# A nanobody against a bacterial monooxygenase, replacement by replacement

Our target was an antibiotic biosynthesis monooxygenase from Desulfovibrionaceae, possibly a single domain of it: METICVHVLFEARPGFGDRLAKVLLRLQDNSRKDSGCLQYDMHRLPDDPDQFMLYERWESQELLDAHLGAEHLAGVQKEMADVLVDKPLITIWNPLKGE

Our starting binder was this nanobody: QVQLQESGGGLVQAGGSLRLSCAASGSINSNFYRGWYRQAPGKQRELVAVILDDTTTYADSVKGRFTISRDNAKNTVYLQMDSLRPEDTAVYYCNAYLFFNPNKDYWGQGTQVTVSS

Backbone model:
Amino acid sequence: METICVHVLFEARPGFGDRLAKVLLRLQDNSRKDSGCLQYDMHRLPDDPDQFMLYERWESQELLDAHLGAEHLAGVQKEMADVLVDKPLITIWNPLKGE
Amino acid sequence: QVQLQESGGGLVQAGGSLRLSCAASGSINSNFYRGWYRQAPGKQRELVAVILDDTTTYADSVKGRFTISRDNAKNTVYLQMDSLRPEDTAVYYCNAYLFFNPNKDYWGQGTQVTVSS
Repeated sequence: METICVHVLFEARPGFGDRLAKVLLRLQDNSRKDSGCLQYDMHRLPDDPDQFMLYERWESQELLDAHLGAEHLAGVQKEMADVLVDKPLITIWNPLKGE
Repeated sequence: QVQLQESGGGLVQAGGSLRLSCAASGSINSNFYRGWYRQAPGKQRELVAVILDDTTTYADSVKGRFTISRDNAKNTVYLQMDSLRPEDTAVYYCNAYLFFNPNKDYWGQGTQVTVSS
């Protein structure tokens, strides 16, 4: 079992931060219900209300892939396309081994 | 392996029009967002337009002048650029991506668009 860690940065168009926050909170609630989701936590930058960070943990790549194909994600993607400057910056991480 | 191929760039007078095309390989299916980005000398690459299904999004600087469209039978996306301005001069890149999957984010080699006064 290999935990998959995901770090995501979102940048809303200037002044669209509150609209993006509503969409991101819905995404968070639905994603936490997806099988294999260990953590799915949205964060807002204190000094720039248009910038957000998401941290995810998944039980496996297979379950993350299933999440990426979920219908609730498709609807959210369309809503976000109108309020984002650009596509989110997504990076995949492994937990640092030492244990 | 070429996944995306742009065409249609060139030199055009201000006020003129150009149509860019971006053909994609079969591995880039209809679930992919398809888009155009541009990069002027000394500037960061910026979003111009993106399309998924019938939903389109444009940068504010091109709204009303540029139109993105697609032909699923040819797996090809177009950017119709009207009322061109010198400020539109850039290398234009086509892009195809799955929104939440960083491993499925593909770029063309770019095509130059030059708008003269």

Let's begin with the site. The nanobody's CDR3 loop lay across hydrophobic residues from the target's helices and strands, including F10, L27, L73, M80 and I90. Nearby, CDR1 and CDR2 met the helical Q77 and K78, while the framework and the base of CDR3 faced a loop carrying D86 and K87.

Every structure and binding outcome here was predicted by computer, and none was measured. Residues are numbered sequentially along each chain, without an antibody numbering scheme. Replacements were always in the binder, and each design was compared with the best so far, the parent sequence.

## 1. Y33I+F99H+F100M+N101Y

We start with Y33I+F99H+F100M+N101Y, which was expected to hurt binding badly. In the parent sequence, Y33 hydrogen-bonded to the backbone of the target's Q77, F99 and F100 covered hydrophobic residues around M80, and N101 touched L68. The new design had no reliable pose, and with so much changed, we cannot blame any one replacement.

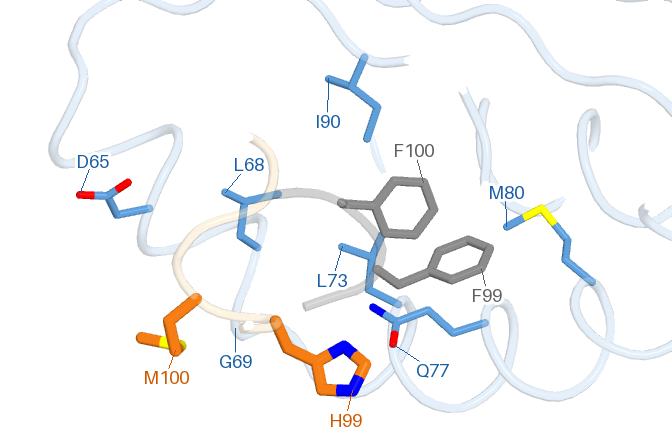
F100M and F99H, laid onto the earlier pose near the target's L73, Q77, M80 and I90, with old side chains gray, new ones orange and target residues blue. Here and below, any dashes link polar atoms that lie close in one sampled model; the description keeps to bonds found in a majority of the models.

## 2. P102G

On its own, P102G brought a large predicted loss. This CDR3 proline had rested against the target's strand residues I90 and I92; with glycine, the binder could not be placed with confidence. Glycine removes both a nonpolar ring and a backbone restraint, and either might have mattered.

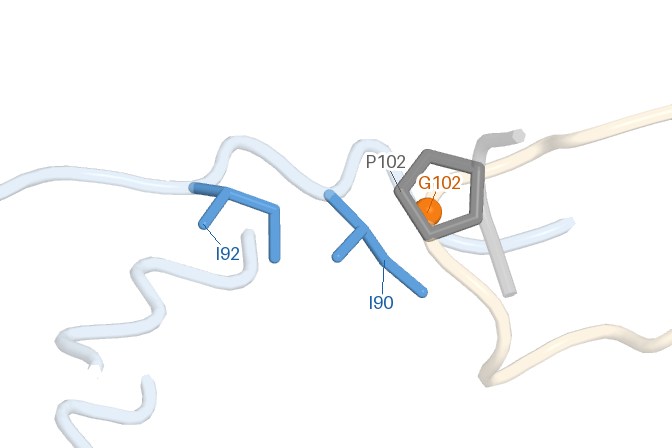
P102G beside the target's I90 and I92.

## 3. F100D

F100D was expected to hurt. The phenylalanine had sat among the target's F10, L27, L73, M80 and I90, and the aspartate left the pose uncertain. Burying a charge among such greasy neighbors probably cost too much.

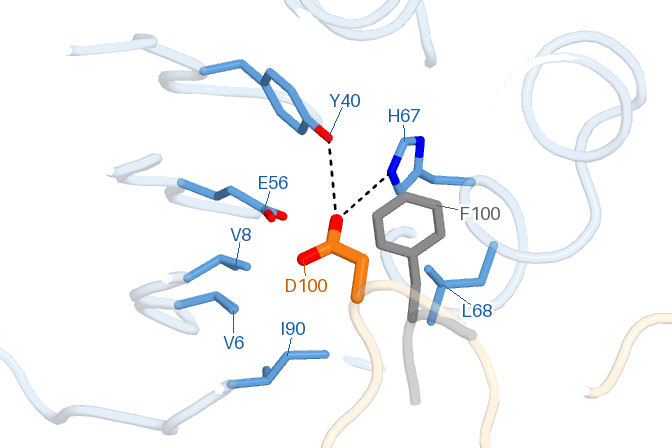
F100D with the target's V8, Y40, H67, L68 and I90.

## 4. N101I

Predicted binding fell sharply with N101I. You might think isoleucine would suit the target's L68, which N101 had touched, yet no dependable pose emerged. The contacts don't explain this; perhaps the loop needed a backbone shape that asparagine adopts more easily.

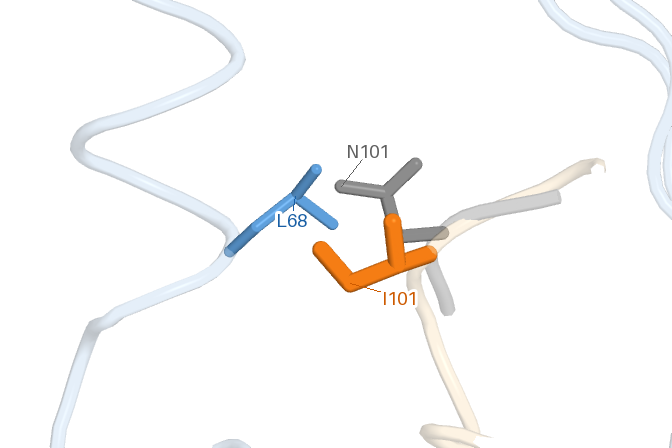
N101I next to the target's L68.

## 5. L52P

L52P was expected to make little difference, and the parent sequence stayed. In CDR2, the leucine had leaned on the target's K78, whereas proline made no lasting contact. Apparently that bit of packing was dispensable.

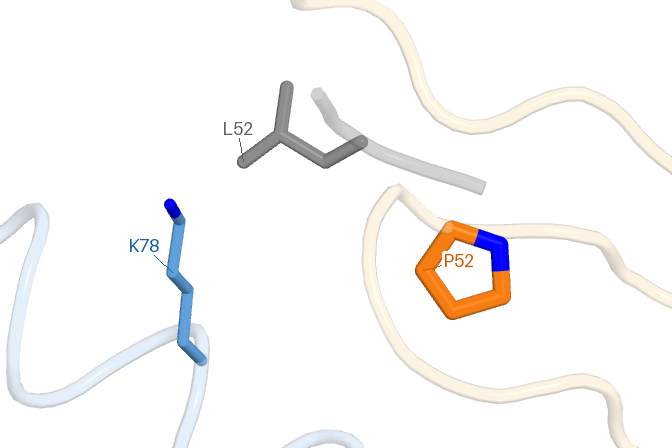
L52P near the target's K78.

## 6. Y33E+T55D+Y97D+F100W

The prediction for Y33E+T55D+Y97D+F100W was that it would hurt. Acids replaced the tyrosines lying against the target's Q77 and K87, along with a threonine that grazed K78, while position 100 grew bulkier. The pose became unreliable, so offering negative charge to those lysines was evidently not enough in this combination.

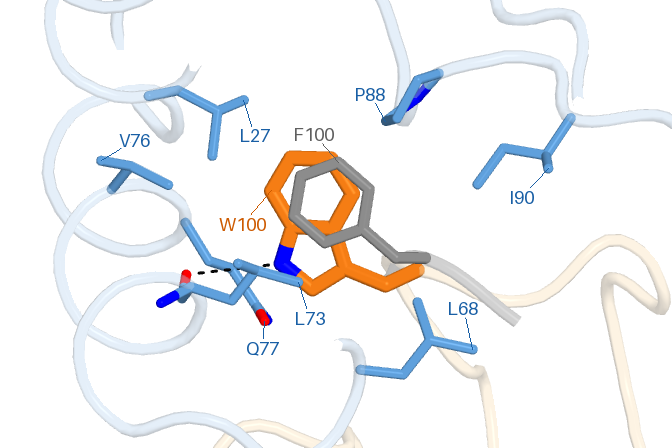
F100W among the target's L27, L73, V76, P88 and I90.

## 7. D53G

Next came D53G, also expected to hurt. D53 in CDR2 had only brushed the target's K78, yet glycine left no trustworthy pose. So faint a contact says little about why, though lost attraction to the lysine or a floppier loop could be responsible.

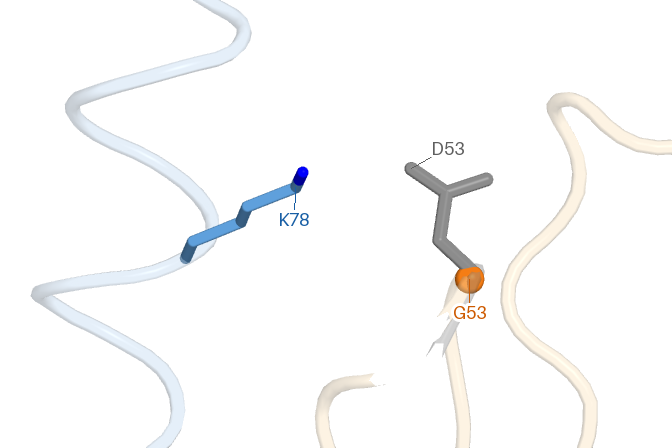
D53G, laid onto the earlier pose beside the target's K78.

## 8. Y33L+D53G+T57S+Y97F

Together, Y33L+D53G+T57S+Y97F weakened predicted binding. Leucine could not supply Y33's hydrogen bond to the target's Q77, and the other replacements altered residues near K78, A81 and K87. The pose was again uncertain. Since D53G was unfavorable alone, we learned little about its companions.

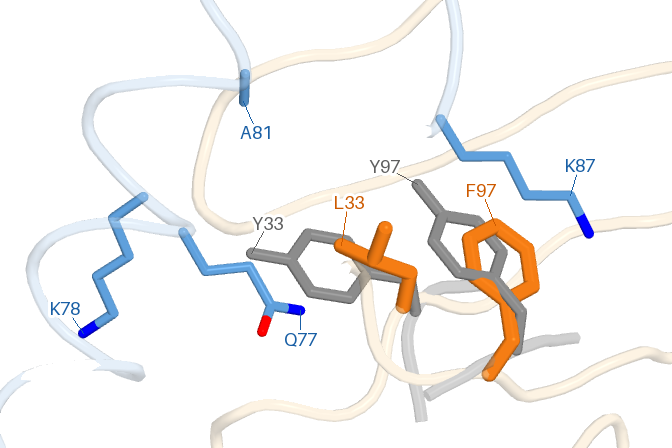
Y33L and Y97F with the target's Q77, K78, A81 and K87.

## 9. Y97I+D105Q

Y97I+D105Q was expected to hurt a great deal. Both CDR3 positions had held the target's K87, Y97 by packing against it and D105 through a salt bridge. With ring and charge gone, no convincing pose remained, suggesting that this lysine was an anchor.

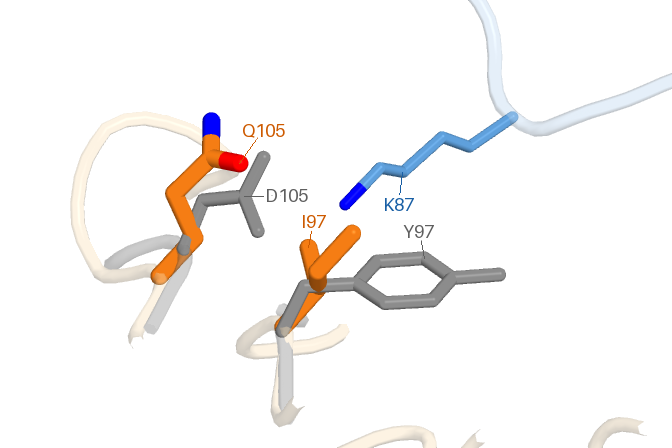
Y97I and D105Q, laid onto the earlier pose around the target's K87.

## 10. T57D+P102S

For T57D+P102S, the expected harm was severe. T57 had lightly touched the target's A81 and D82, and P102 had covered I90 and I92. Repulsion from D82, the loss of proline, or both could explain why the binder found no secure placement.

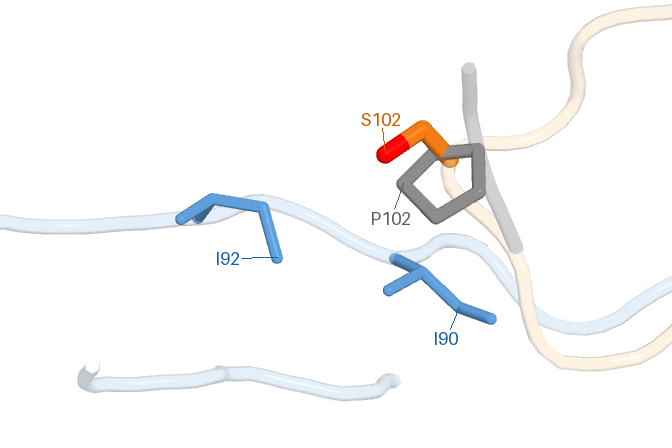
P102S beside the target's I90 and I92.

## 11. T55V+T57N

T55V+T57N was expected to help, and it became the parent sequence. Both CDR2 threonines had been at the fringe of the interface. Now V55 packed against the target's K78, A81 and D82, while N57 lay against D82 and hydrogen-bonded to the backbone of A81 and L84.

Elsewhere, the binder's N31 gained a backbone hydrogen bond to Q77 and D53 settled against K78, although F100 slipped off Q77. A more closely seated CDR2 plausibly explained the gain, with credit belonging to the pair.

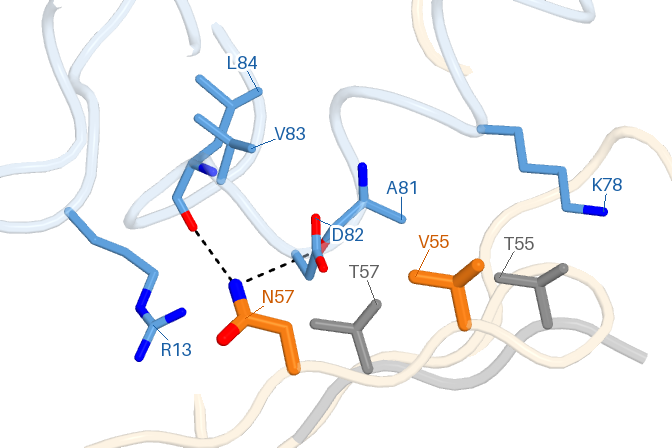
T55V and T57N with the target's K78, A81, D82 and L84.

## 12. F100L

F100L, too, was expected to help, and we carry it forward. In the parent sequence, F100 had touched the target's helical L27, L73 and V76; leucine instead reached F10, P88 and I90. The binder's L52 picked up A81, while D53 lost its packing on K78 and F99 left L84 and P88. My reading is that a smaller, still hydrophobic side chain fitted better toward the strands.

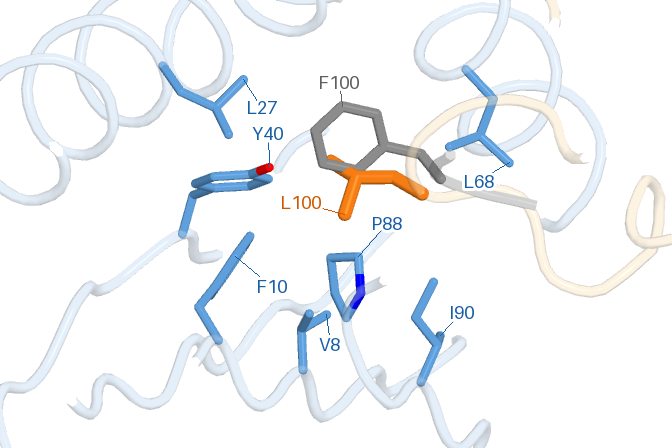
F100L with the target's F10, L27, P88 and I90.

## 13. L52F+F99E+N101D+P102V

L52F+F99E+N101D+P102V was expected to hurt, even though the pose survived. D101 still touched the target's L68, and V102 still covered I90 and I92. However, F52 lost A81, E99 traded V76 for P88, and the binder's N57 came away from D82. Placing glutamate against M80 may have been costly, but it was never tested alone.

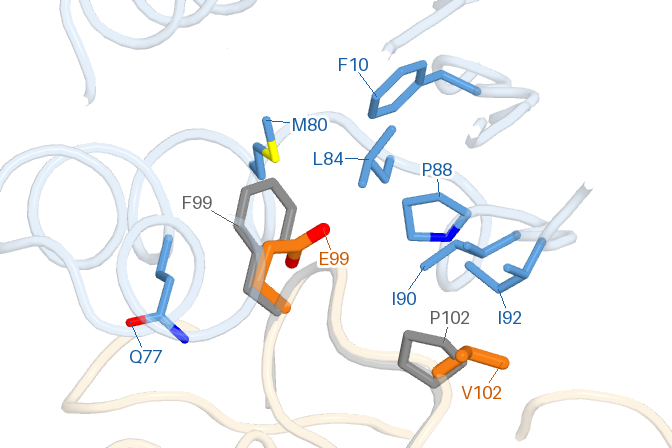
F99E and P102V with the target's Q77, M80, P88, I90 and I92.

## 14. N95F+Y97F+L100R+P102A

A steep drop in predicted binding followed N95F+Y97F+L100R+P102A. The replacements removed N95's hydrogen-bonding group from beside the target's K87, put a charge where leucine had met F10, P88 and I90, and gave up the proline. Any of these might have contributed to the lack of a credible pose.

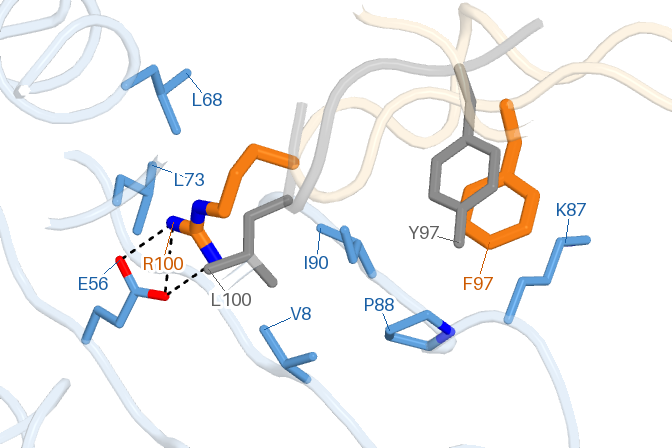
L100R and Y97F with the target's V8, L68, K87, P88 and I90.

## 15. L52Y+D53E+Y97F+L98K

L52Y+D53E+Y97F+L98K was expected to help and took over as the parent sequence. E53 kept the salt bridge that D53 had by then formed with the target's K78, and added packing, perhaps through its longer reach. Y52 held Q77 and K78 but lost A81. F97 still lay on K87, so the hydroxyl seemed unnecessary.

In CDR3, L98 had made no regular contact, and K98 only skimmed L68; L100 lost touch with I90. No replacement here can claim the gain alone.

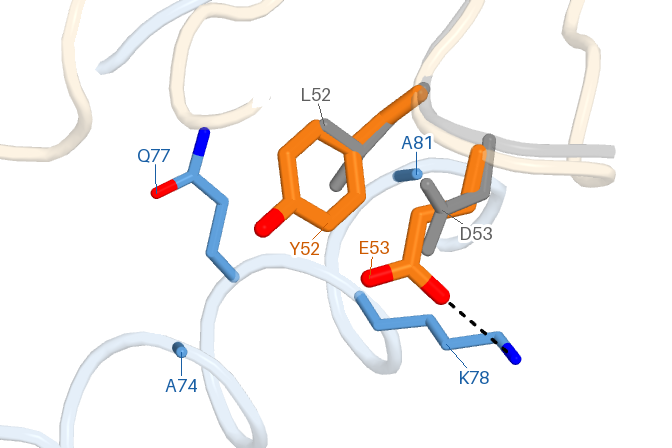
L52Y and D53E with the target's A74, Q77, K78 and A81.

## 16. F97L+D105E

Conservative as it looks, F97L+D105E was expected to hurt considerably. F97 had packed against the target's K87 and D105 had paired with its charge, but the new design could not be positioned reliably. Keeping hydrophobicity and charge was insufficient, which suggests that ring shape, acid length or both mattered.

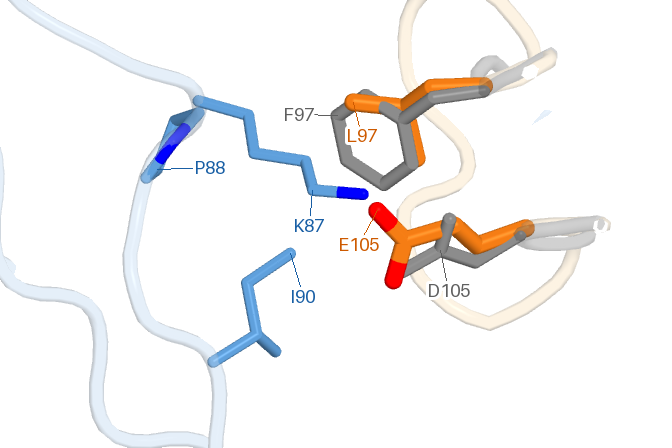
F97L and D105E, laid onto the earlier pose near the target's K87, P88 and I90.

## 17. V55T+F99Y

With V55T+F99Y, the predicted damage was large. T55 exchanged valine's packing on the target's K78, A81 and D82 for a hydrogen bond to K78. Y99 left V76, kept M80, made a backbone hydrogen bond to Q77, and spread onto A81, L84, K87 and P88. L100 also gained M80.

But look at what went: the binder's N31 and Y52 let go of Q77, and D54 lost its salt bridge to K78. The new contacts apparently failed to make up for a looser hold on that helix.

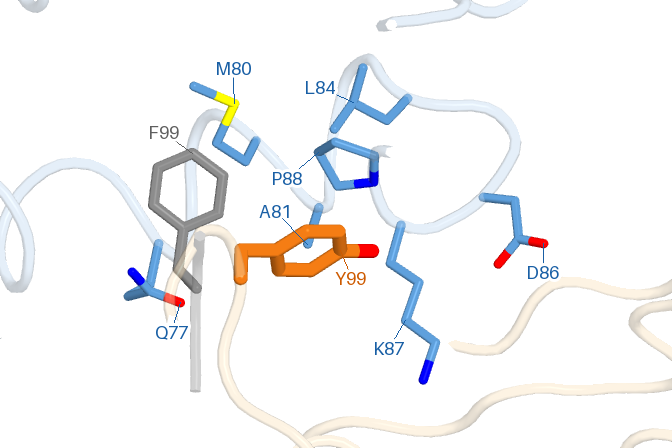
F99Y with the target's Q77, M80, A81, L84, K87 and P88.

## 18. Y33F+F97V

Y33F+F97V was expected to hurt substantially. Y33 had packed on the target's Q77 and A81 and hydrogen-bonded to the Q77 backbone, using a hydroxyl that phenylalanine lacks. Valine, meanwhile, removed the ring from K87. The pose was left in doubt, and the two effects could not be separated.

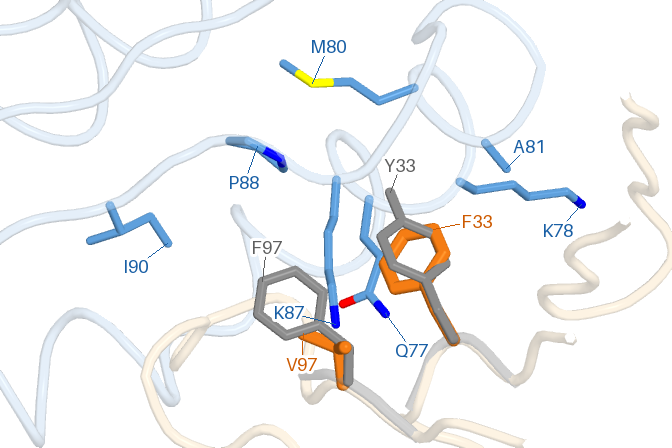
Y33F and F97V, laid onto the earlier pose near the target's Q77, A81 and K87.

## What this target wants

The best design was number 15, carrying L52Y+D53E+T55V+T57N+Y97F+L98K+F100L. It had a confidently modelled interface and was predicted to bind far better than the start.

Here is its sequence: QVQLQESGGGLVQAGGSLRLSCAASGSINSNFYRGWYRQAPGKQRELVAVIYEDVTNYADSVKGRFTISRDNAKNTVYLQMDSLRPEDTAVYYCNAFKFLNPNKDYWGQGTQVTVSS

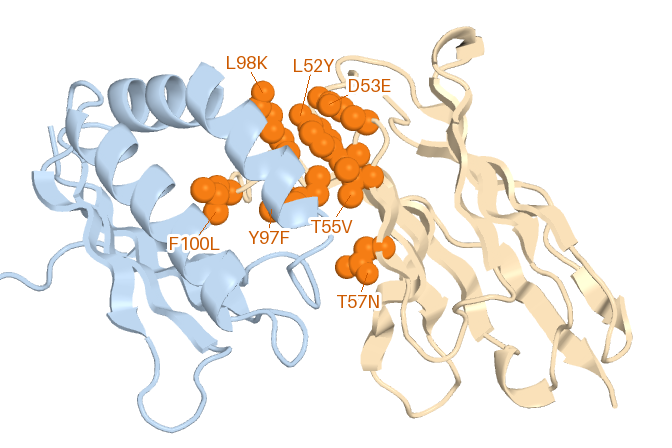
The whole final complex, with the target pale blue, the binder pale orange and side chains that differ from the start as orange spheres.

So what did the predictions favor? At the target's hydrophobic patch, they favored a compact nonpolar residue at binder position 100, where leucine beat phenylalanine, flanked by F99, N101 and P102. Around the target's K87, they favored an aromatic ring at 97, hydrogen bonding from N95 and a salt bridge from D105, with the framework's Y37 holding the neighboring D86.

Along the target's stretch from Q77 to L84, the favored arrangement used Y33 and N57 to hydrogen-bond to the backbone, V55 to pack, and acids at 53 and 54 to meet K78. Position 52 appeared more forgiving.

The predictions argued against charge in the hydrophobic patch, glycine at 53 or 102, isoleucine at 101, and giving up Y33 or the ring at 97. Much of that evidence came from combined replacements, so take it as a set of computed preferences awaiting experiment.